Biochemist: The target is BasR, a DNA-binding transcriptional regulator from Enterobacteriaceae. Its sequence, possibly just one domain, is: MRWKSYTARIRALLRRHNNQGESELIVGNLTLNMGRRQVWMSGEELILTPKEYALLSRLMLKAGSPVHREILYNDIYNWDNEPSTNTLEVHIHNLRDKVGKARIRTVRGFGYMLVANEEN

The starting 70-residue minibinder is: SPFEGFSPEDRRFMENFLRLLRRRAERDPEARRILRELEEILEFNEMDPEDILELFKILYKRFMRYLARQ

Here is the predicted structure of the unmutated complex.
């Protein structure tokens, strides 16, 4: 329970700080509203495809921690009948163009990670 | 232990899947590939337990579909 408890506690803390009747997660300049399926960057809504939303929301939920490529692929599978690893890379590329190239890091041989802050 | 913090049921599932993969790895390249991936994941200490279990379930379903097509 220690590792699951740590991550769950951080998420619960974020929910409590954002507890104003909406379920929002804030990572730096990014704000995710899971109920409305919307993401804002520096106060302006990002226009995301359904696959980009699925990827960004998962990365935001795990910000600062790598997310394995098979999990990310599974997240976007329900939106597409094209089961290709190139599909994931294309959507990551497009997402980087929207949130900043340095914001999403490749973890070589593993997957991707959203950087918890937007600095650099 | 890489399985600390999991329910007894989830731990049993993950251990049983690894055992199945190990038995088949010598003759089945797909089992070998999945086994290597899961072993690397268990060594990667920045991944939380919820993600580990989710990945085991994803790869289990994929491997079962692969076996059904053999």
């Amino acid at each position: 329970m220690r590792w699951k408890s740590y991550t769950a506690r951080i998420r619960a803390l974020l929910r409590r700080h954002n507890n104003q009747g909406e379920s929002e997660l804030i990572v730096g300049n990014l704000t995710l509203n899971m109920g409305r399926r919307q993401v804002w960057m520096s106060g302006e809504e990002l226009i995301l495809t359904p696959k980009e939303y699925a990827l960004l929301s998962r990365l935001m939920l795990k910000a600062g921690s790598p997310v394995h490529r098979e999990i990310l692929y599974n997240d976007i599978y329900n939106w597409d009948n094209e089961p290709s690893t190139n599909t994931l890379e294309v959507h990551i590329h497009n997402l980087r163009d929207k949130v900043g190239k340095a914001r999403i890091r490749t973890v070589r041989g593993f997957g991707y990670m959203l950087v918890a802050n937007e600095e650099n | 232990s890489p399985f600390e913090g999991f329910s007894p049921e989830d731990r049993r599932f993950m251990e049983n899947f690894l055992r199945l993969l190990r038995r088949r790895a010598e003759r089945d390249p797909e089992a070998r590939r999945i086994l290597r991936e899961l072993e690397e994941i268990l060594e990667f200490n920045e991944m939380d337990p919820e993600d580990i279990l989710e990945l085991f379930k994803i790869l289990y379903k994929r491997f079962m579909r692969y076996l059904a097509r053999q």

Where does it sit?

Structural biologist: On a site where the target's nonpolar P66, I71 and F110 lie alongside H68 and the charged R58, K62 and E70. The binder covers it with helices 2 and 3 and the loop between them. Every structure and binding effect here is computed, not measured.

Biochemist: With that as the working design, what do E37D, E54D and R62Y do?

Structural biologist: Predicted binding is much weaker. Originally, the binder's E37 hydrogen-bonds to target H68, while its E54 and R62 form salt bridges with target R58 and E70. Shorter acids may not reach, and tyrosine lacks arginine's charge, but the mutant has no reliable pose to confirm this.

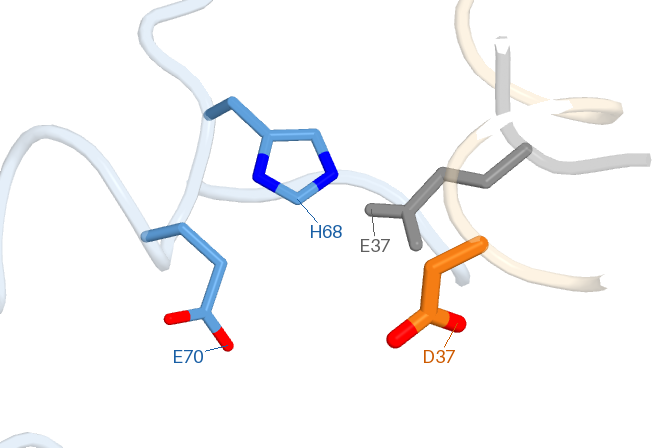
E37D near target H68 and E70, with the old side chain gray, the new one orange and target residues blue. In every panel, a dashed line is a polar contact in that particular model; some don't hold up in repeat predictions, and the text doesn't count them.

Biochemist: What about E4A, E37D and L55M?

Structural biologist: They give much weaker predicted binding. The binder's E4 has no lasting contact, whereas its L55, on helix 3, rests against target H68, E70 and I71. The mutant cannot be placed reliably. Both mutants so far share E37D, but neither isolates it.

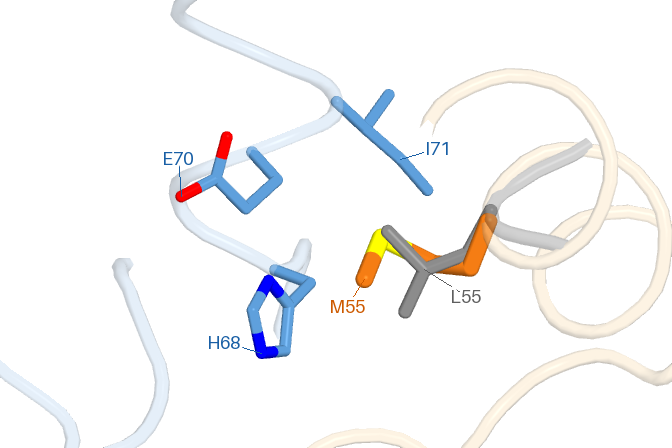
L55M overlaid on the earlier pose, beside target H68, E70 and I71.

Biochemist: And P2V, R24A and P49K?

Structural biologist: Predicted binding weakens. Binder positions 2 and 24 make no persistent contact before or after. P49, on helix 3, lies against target W3, and lysine gives that up. Losing this ring-to-ring packing may be the cost, although binder L59 gains contact with target E70.

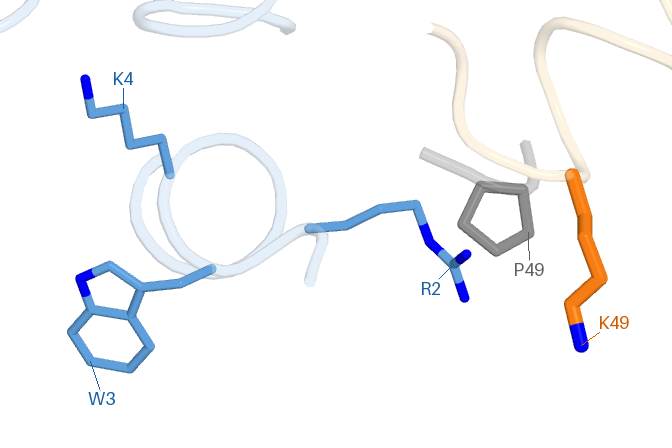
P49K with target R2, W3 and K4.

Biochemist: How does E50D with D51Q fare?

Structural biologist: Predicted binding is about the same. On helix 3, position 50 loses only marginal contacts. Q51 keeps packing against target I71 but trades the salt bridge with K62 for hydrogen bonds to the backbone of P66 and H68. The pose shifts and binder E54 reaches I71, so gains may offset losses. Neither swap is kept.

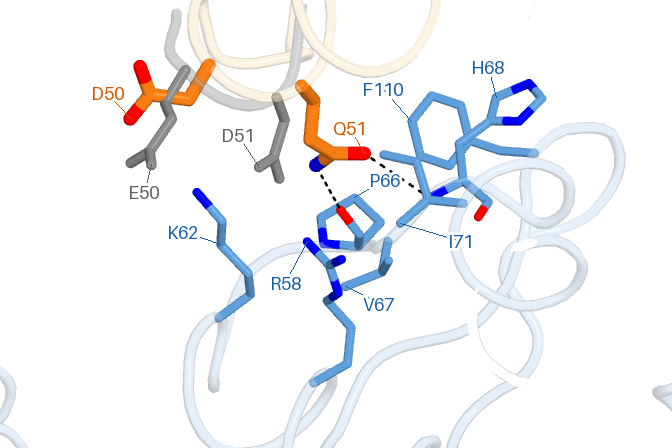
D51Q and E50D near target K62, P66, H68 and I71.

Biochemist: What happens with D48G and L55F?

Structural biologist: Binding is predicted to be much weaker. Glycine removes the loop's salt bridge from D48 to target K62, while phenylalanine adds bulk where leucine meets target H68, E70 and I71. Without a dependable pose, I cannot blame either alone.

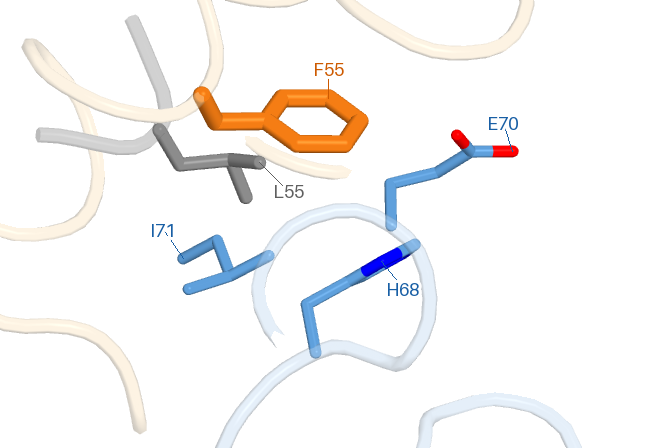
L55F beside target H68, E70 and I71.

Biochemist: And D48V with L55I, at the same positions?

Structural biologist: Weaker predicted binding, with an uncertain placement. Valine cannot pair with target K62 either, and isoleucine branches nearer the backbone than leucine, which may alter how helix 3 fits.

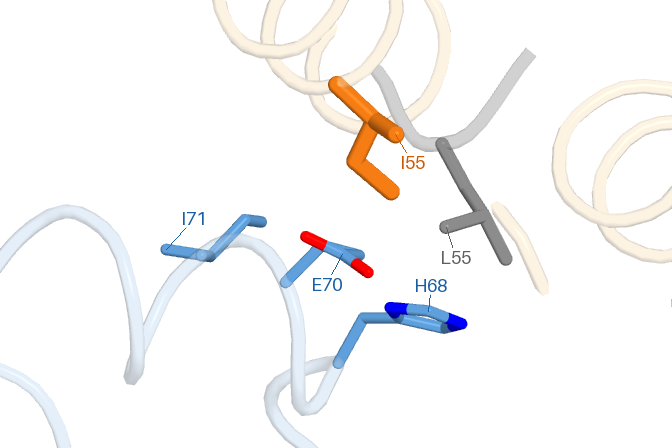
L55I beside target H68, E70 and I71.

Biochemist: What do F44M and D51N do?

Structural biologist: They weaken predicted binding. The binder's loop residue F44 spans target P66 and F110, but in the shifted pose methionine retains only F110. N51 exchanges its bridge to target K62 for a hydrogen bond to the P66 backbone. A similar exchange is tolerated in the D51Q mutant, so I suspect the missing aromatic ring.

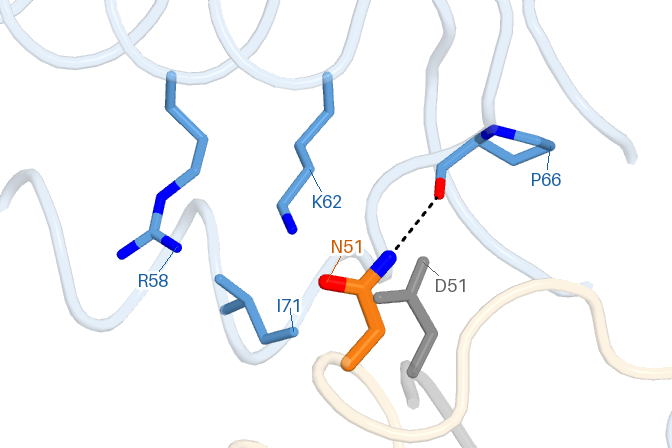
D51N with target R58, K62, P66 and I71.

Biochemist: How about E46R, E54Y and L55D?

Structural biologist: Predicted binding is far weaker, and no clear pose emerges. Binder E46 only grazes target P66. Likelier costs are losing E54's bridge to target R58 and putting an acid at 55, beside the target's greasy I71 and negative E70.

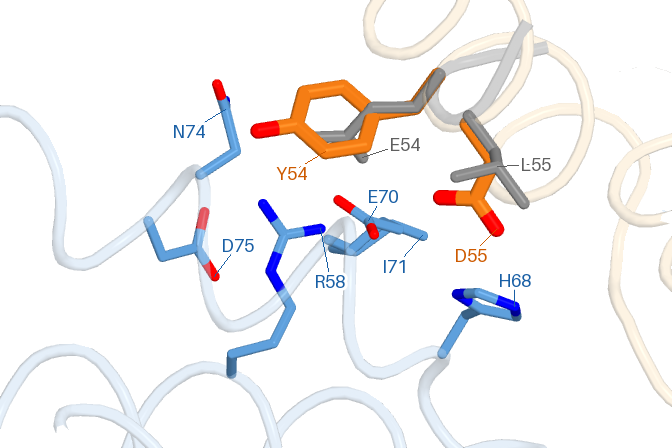
E54Y and L55D overlaid on the earlier pose, near target R58, E70 and I71.

Biochemist: And E4D, F6W and L55N?

Structural biologist: This mutant's predicted binding is also much weaker, its pose unresolved. Of the original residues, only L55 steadily touches the target, so polar asparagine may be a poor substitute against target I71.

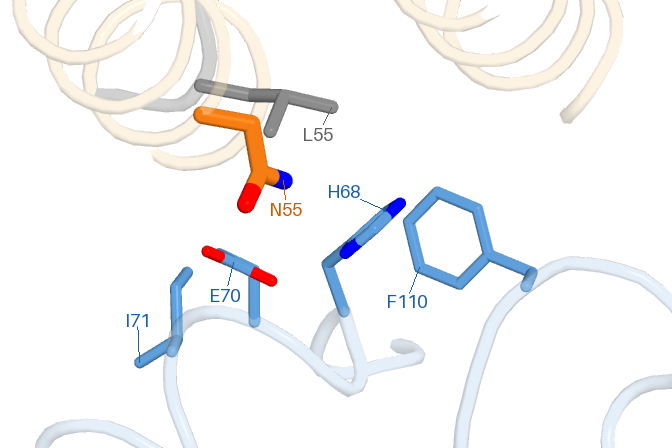
L55N with target H68, E70, I71 and F110.

Biochemist: What comes of E46G and M47I?

Structural biologist: Much stronger predicted binding, making this the working design. Their own contacts don't explain it: loop position 46 still brushes target P66, and 47 still leans on F110. The pose shifts, however, bringing binder F44 onto target V107 and binder E54 onto I71, while E37 loses its hydrogen bond and D51 its packing against target K62. Flexible glycine beside branched isoleucine may let the loop settle better.

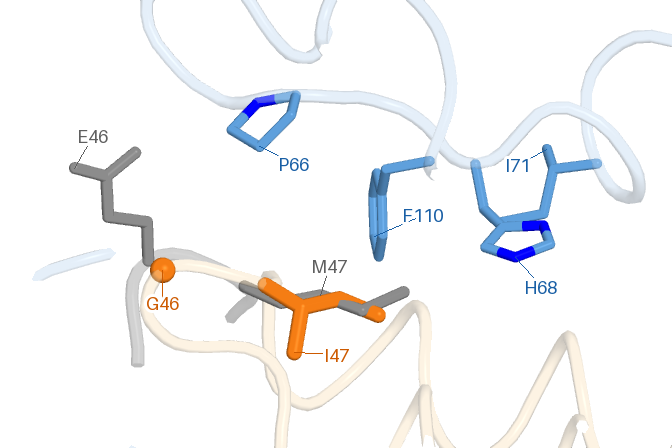
M47I and E46G near target P66, H68, I71 and F110.

Biochemist: From there, what do G5L, E50Y and R65M do?

Structural biologist: Predicted binding becomes much weaker. In the working design, E50 forms salt bridges with target R11 and K62, while G5 and R65 make little or no contact. Losing that acid is a plausible cause, though the mutant's placement is uncertain.

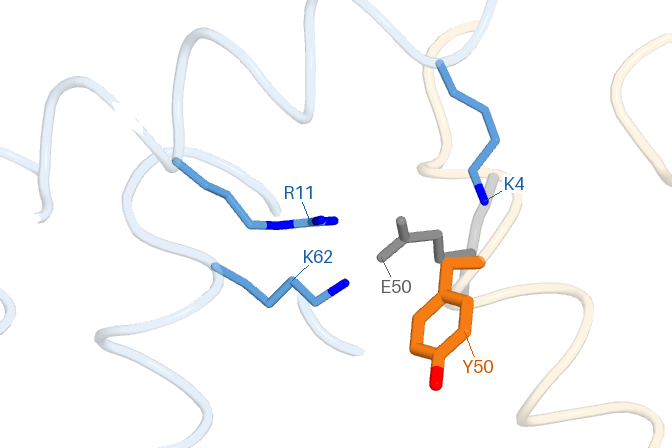
E50Y overlaid on the earlier pose, with target K4, R11 and K62.

Biochemist: And F44L, D48Y and D51W?

Structural biologist: Far weaker predicted binding, with no trustworthy pose. Bulky aromatics replace acids that pair with target K62 and, for D48, also R11. Leucine removes the ring covering target P66, V107 and F110. Any of these could hurt.

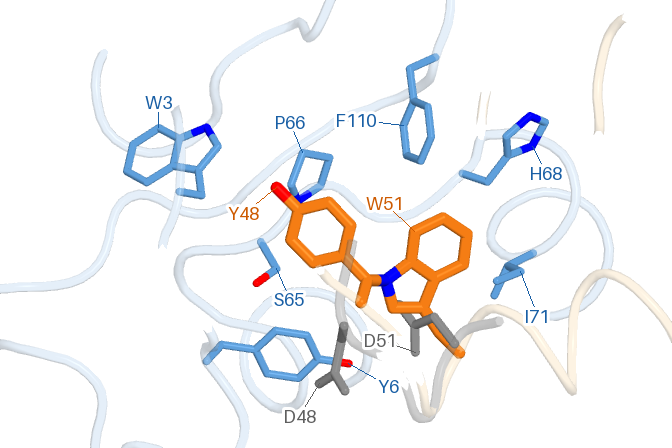
D51W and D48Y near target W3, P66, H68 and I71.

Biochemist: What about F6V, I41Y and D48E?

Structural biologist: Binding comes out much weaker in the prediction. On helix 2, Y41 keeps target H68 and adds F110. But V6 loses phenylalanine's contact with target W3, and E48 merely skims K62 instead of bridging to R11 and K62. The shifted pose also separates binder F44 from target P66 and binder D51 from I71. Keeping a charge does not guarantee keeping its salt bridges.

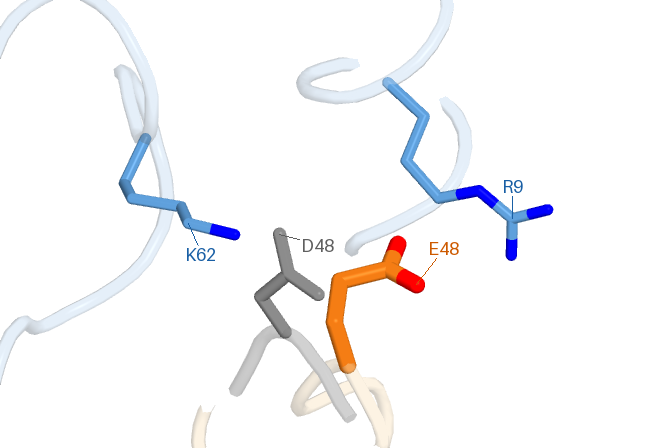
D48E near target R9 and K62, with the old binder overlaid on the new pose.

Biochemist: How do F6Y, E37A and K57Q fare?

Structural biologist: Predicted binding is stronger, and all three enter the working design. Alanine on helix 2 only brushes target H68 but removes an acid close to target E70, probably easing repulsion. As the pose shifts, binder positions 6 and 49 leave target W3, while Q57, with no steady contact as lysine, joins binder F13 against target M1. The credit cannot be divided.

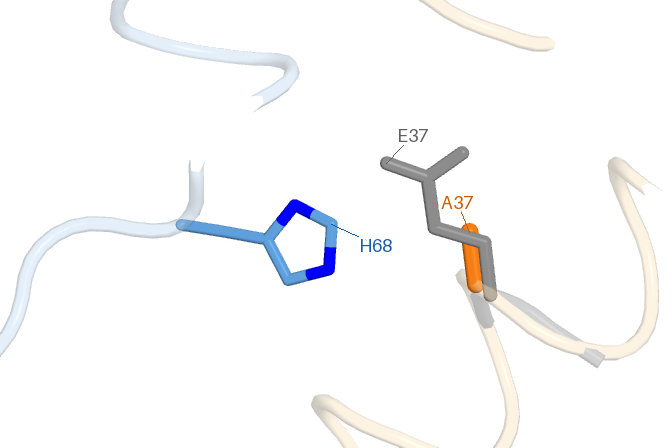
E37A near target H68, with the old binder overlaid on the new pose.

Biochemist: And E30L, L55F and Y60G?

Structural biologist: They strengthen predicted binding and are carried forward. F55 keeps target I71 and exchanges H68 and E70 for V67, a more hydrophobic setting that may suit its ring. Position 30 has no steady contact either way, and 60 loses a faint one with target M1. The pose moves: binder R33 and A37 meet target E70, and binder E54 gains a bridge to K62 as D48 loses one. L55F also appears in a mutant with much weaker predicted binding, so its companions seem to matter.

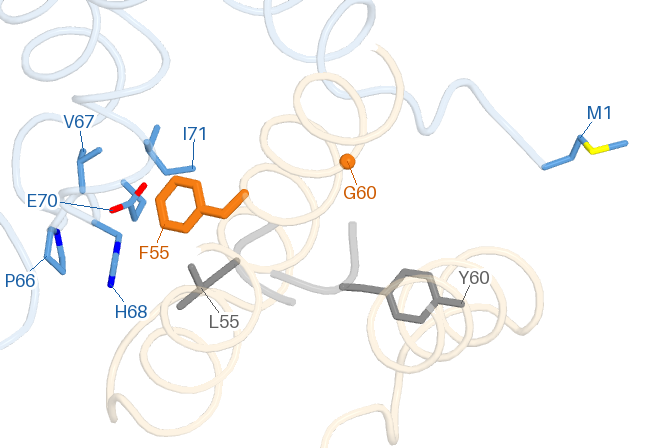
L55F and Y60G with target M1, V67, H68, E70 and I71.

Biochemist: What do A25Q, Y66H and R69A do?

Structural biologist: Predicted binding is essentially unchanged, so the working design stays. Binder positions 25 and 66 have no lasting contact in either form, and its R69 gives up only a light touch on target W79 and D80.

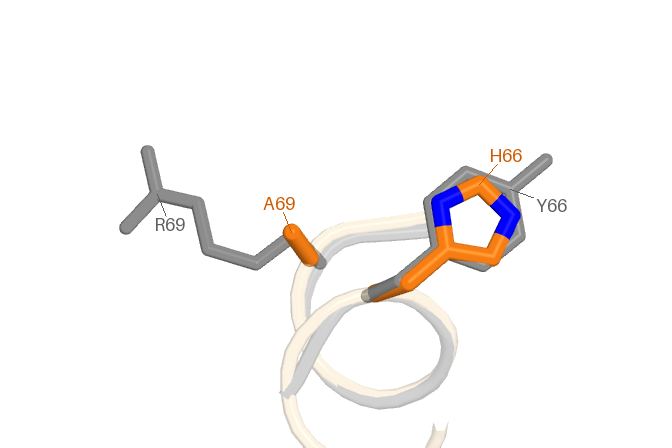
R69A and Y66H, with the old binder overlaid on the new pose and no target residue near enough to draw.

Biochemist: Which design is best overall?

Structural biologist: The one carrying F6Y, E30L, E37A, E46G, M47I, L55F, K57Q and Y60G, with a confidently modelled interface and much stronger predicted binding than the start: SPFEGYSPEDRRFMENFLRLLRRRAERDPLARRILRALEEILEFNGIDPEDILEFFQILGKRFMRYLARQ

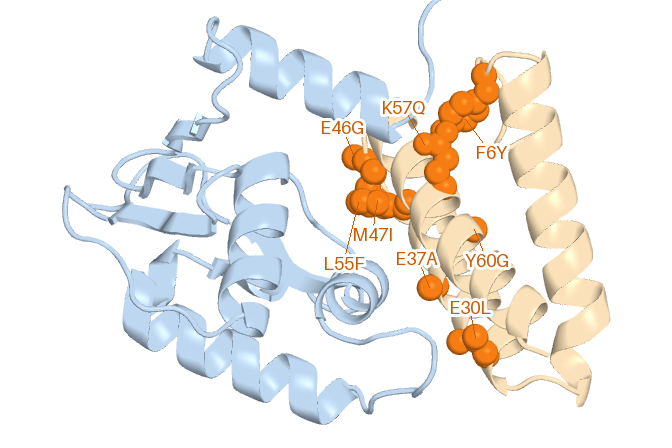
The final complex, with the target pale blue, the binder pale orange and changed side chains as orange spheres.

Biochemist: So what does this target want from a binder?

Structural biologist: The predictions favor a hydrophobic center with complementary charges around it. The binder's I41, aromatic F44 and I47 gather on target F110, with F44 also covering P66 and V107, and glycine at 46 accompanies the best loop. On helix 3, nonpolar F55, I58 and L59 cover target I71.

Around that center, binder acids D51 and E54 pair with target K62, and E54 also with R58. Binder E40 engages target H68 and R69, while binder R33 pairs with target E70, beside which a small neutral residue appears to suit position 37.

The predictions discourage polar residues at 55, losing the ring at 44, and replacing the acids at 48, 50, 51 or 54 with bulky aromatics. Since the swaps all come in combinations, each preference remains an inference.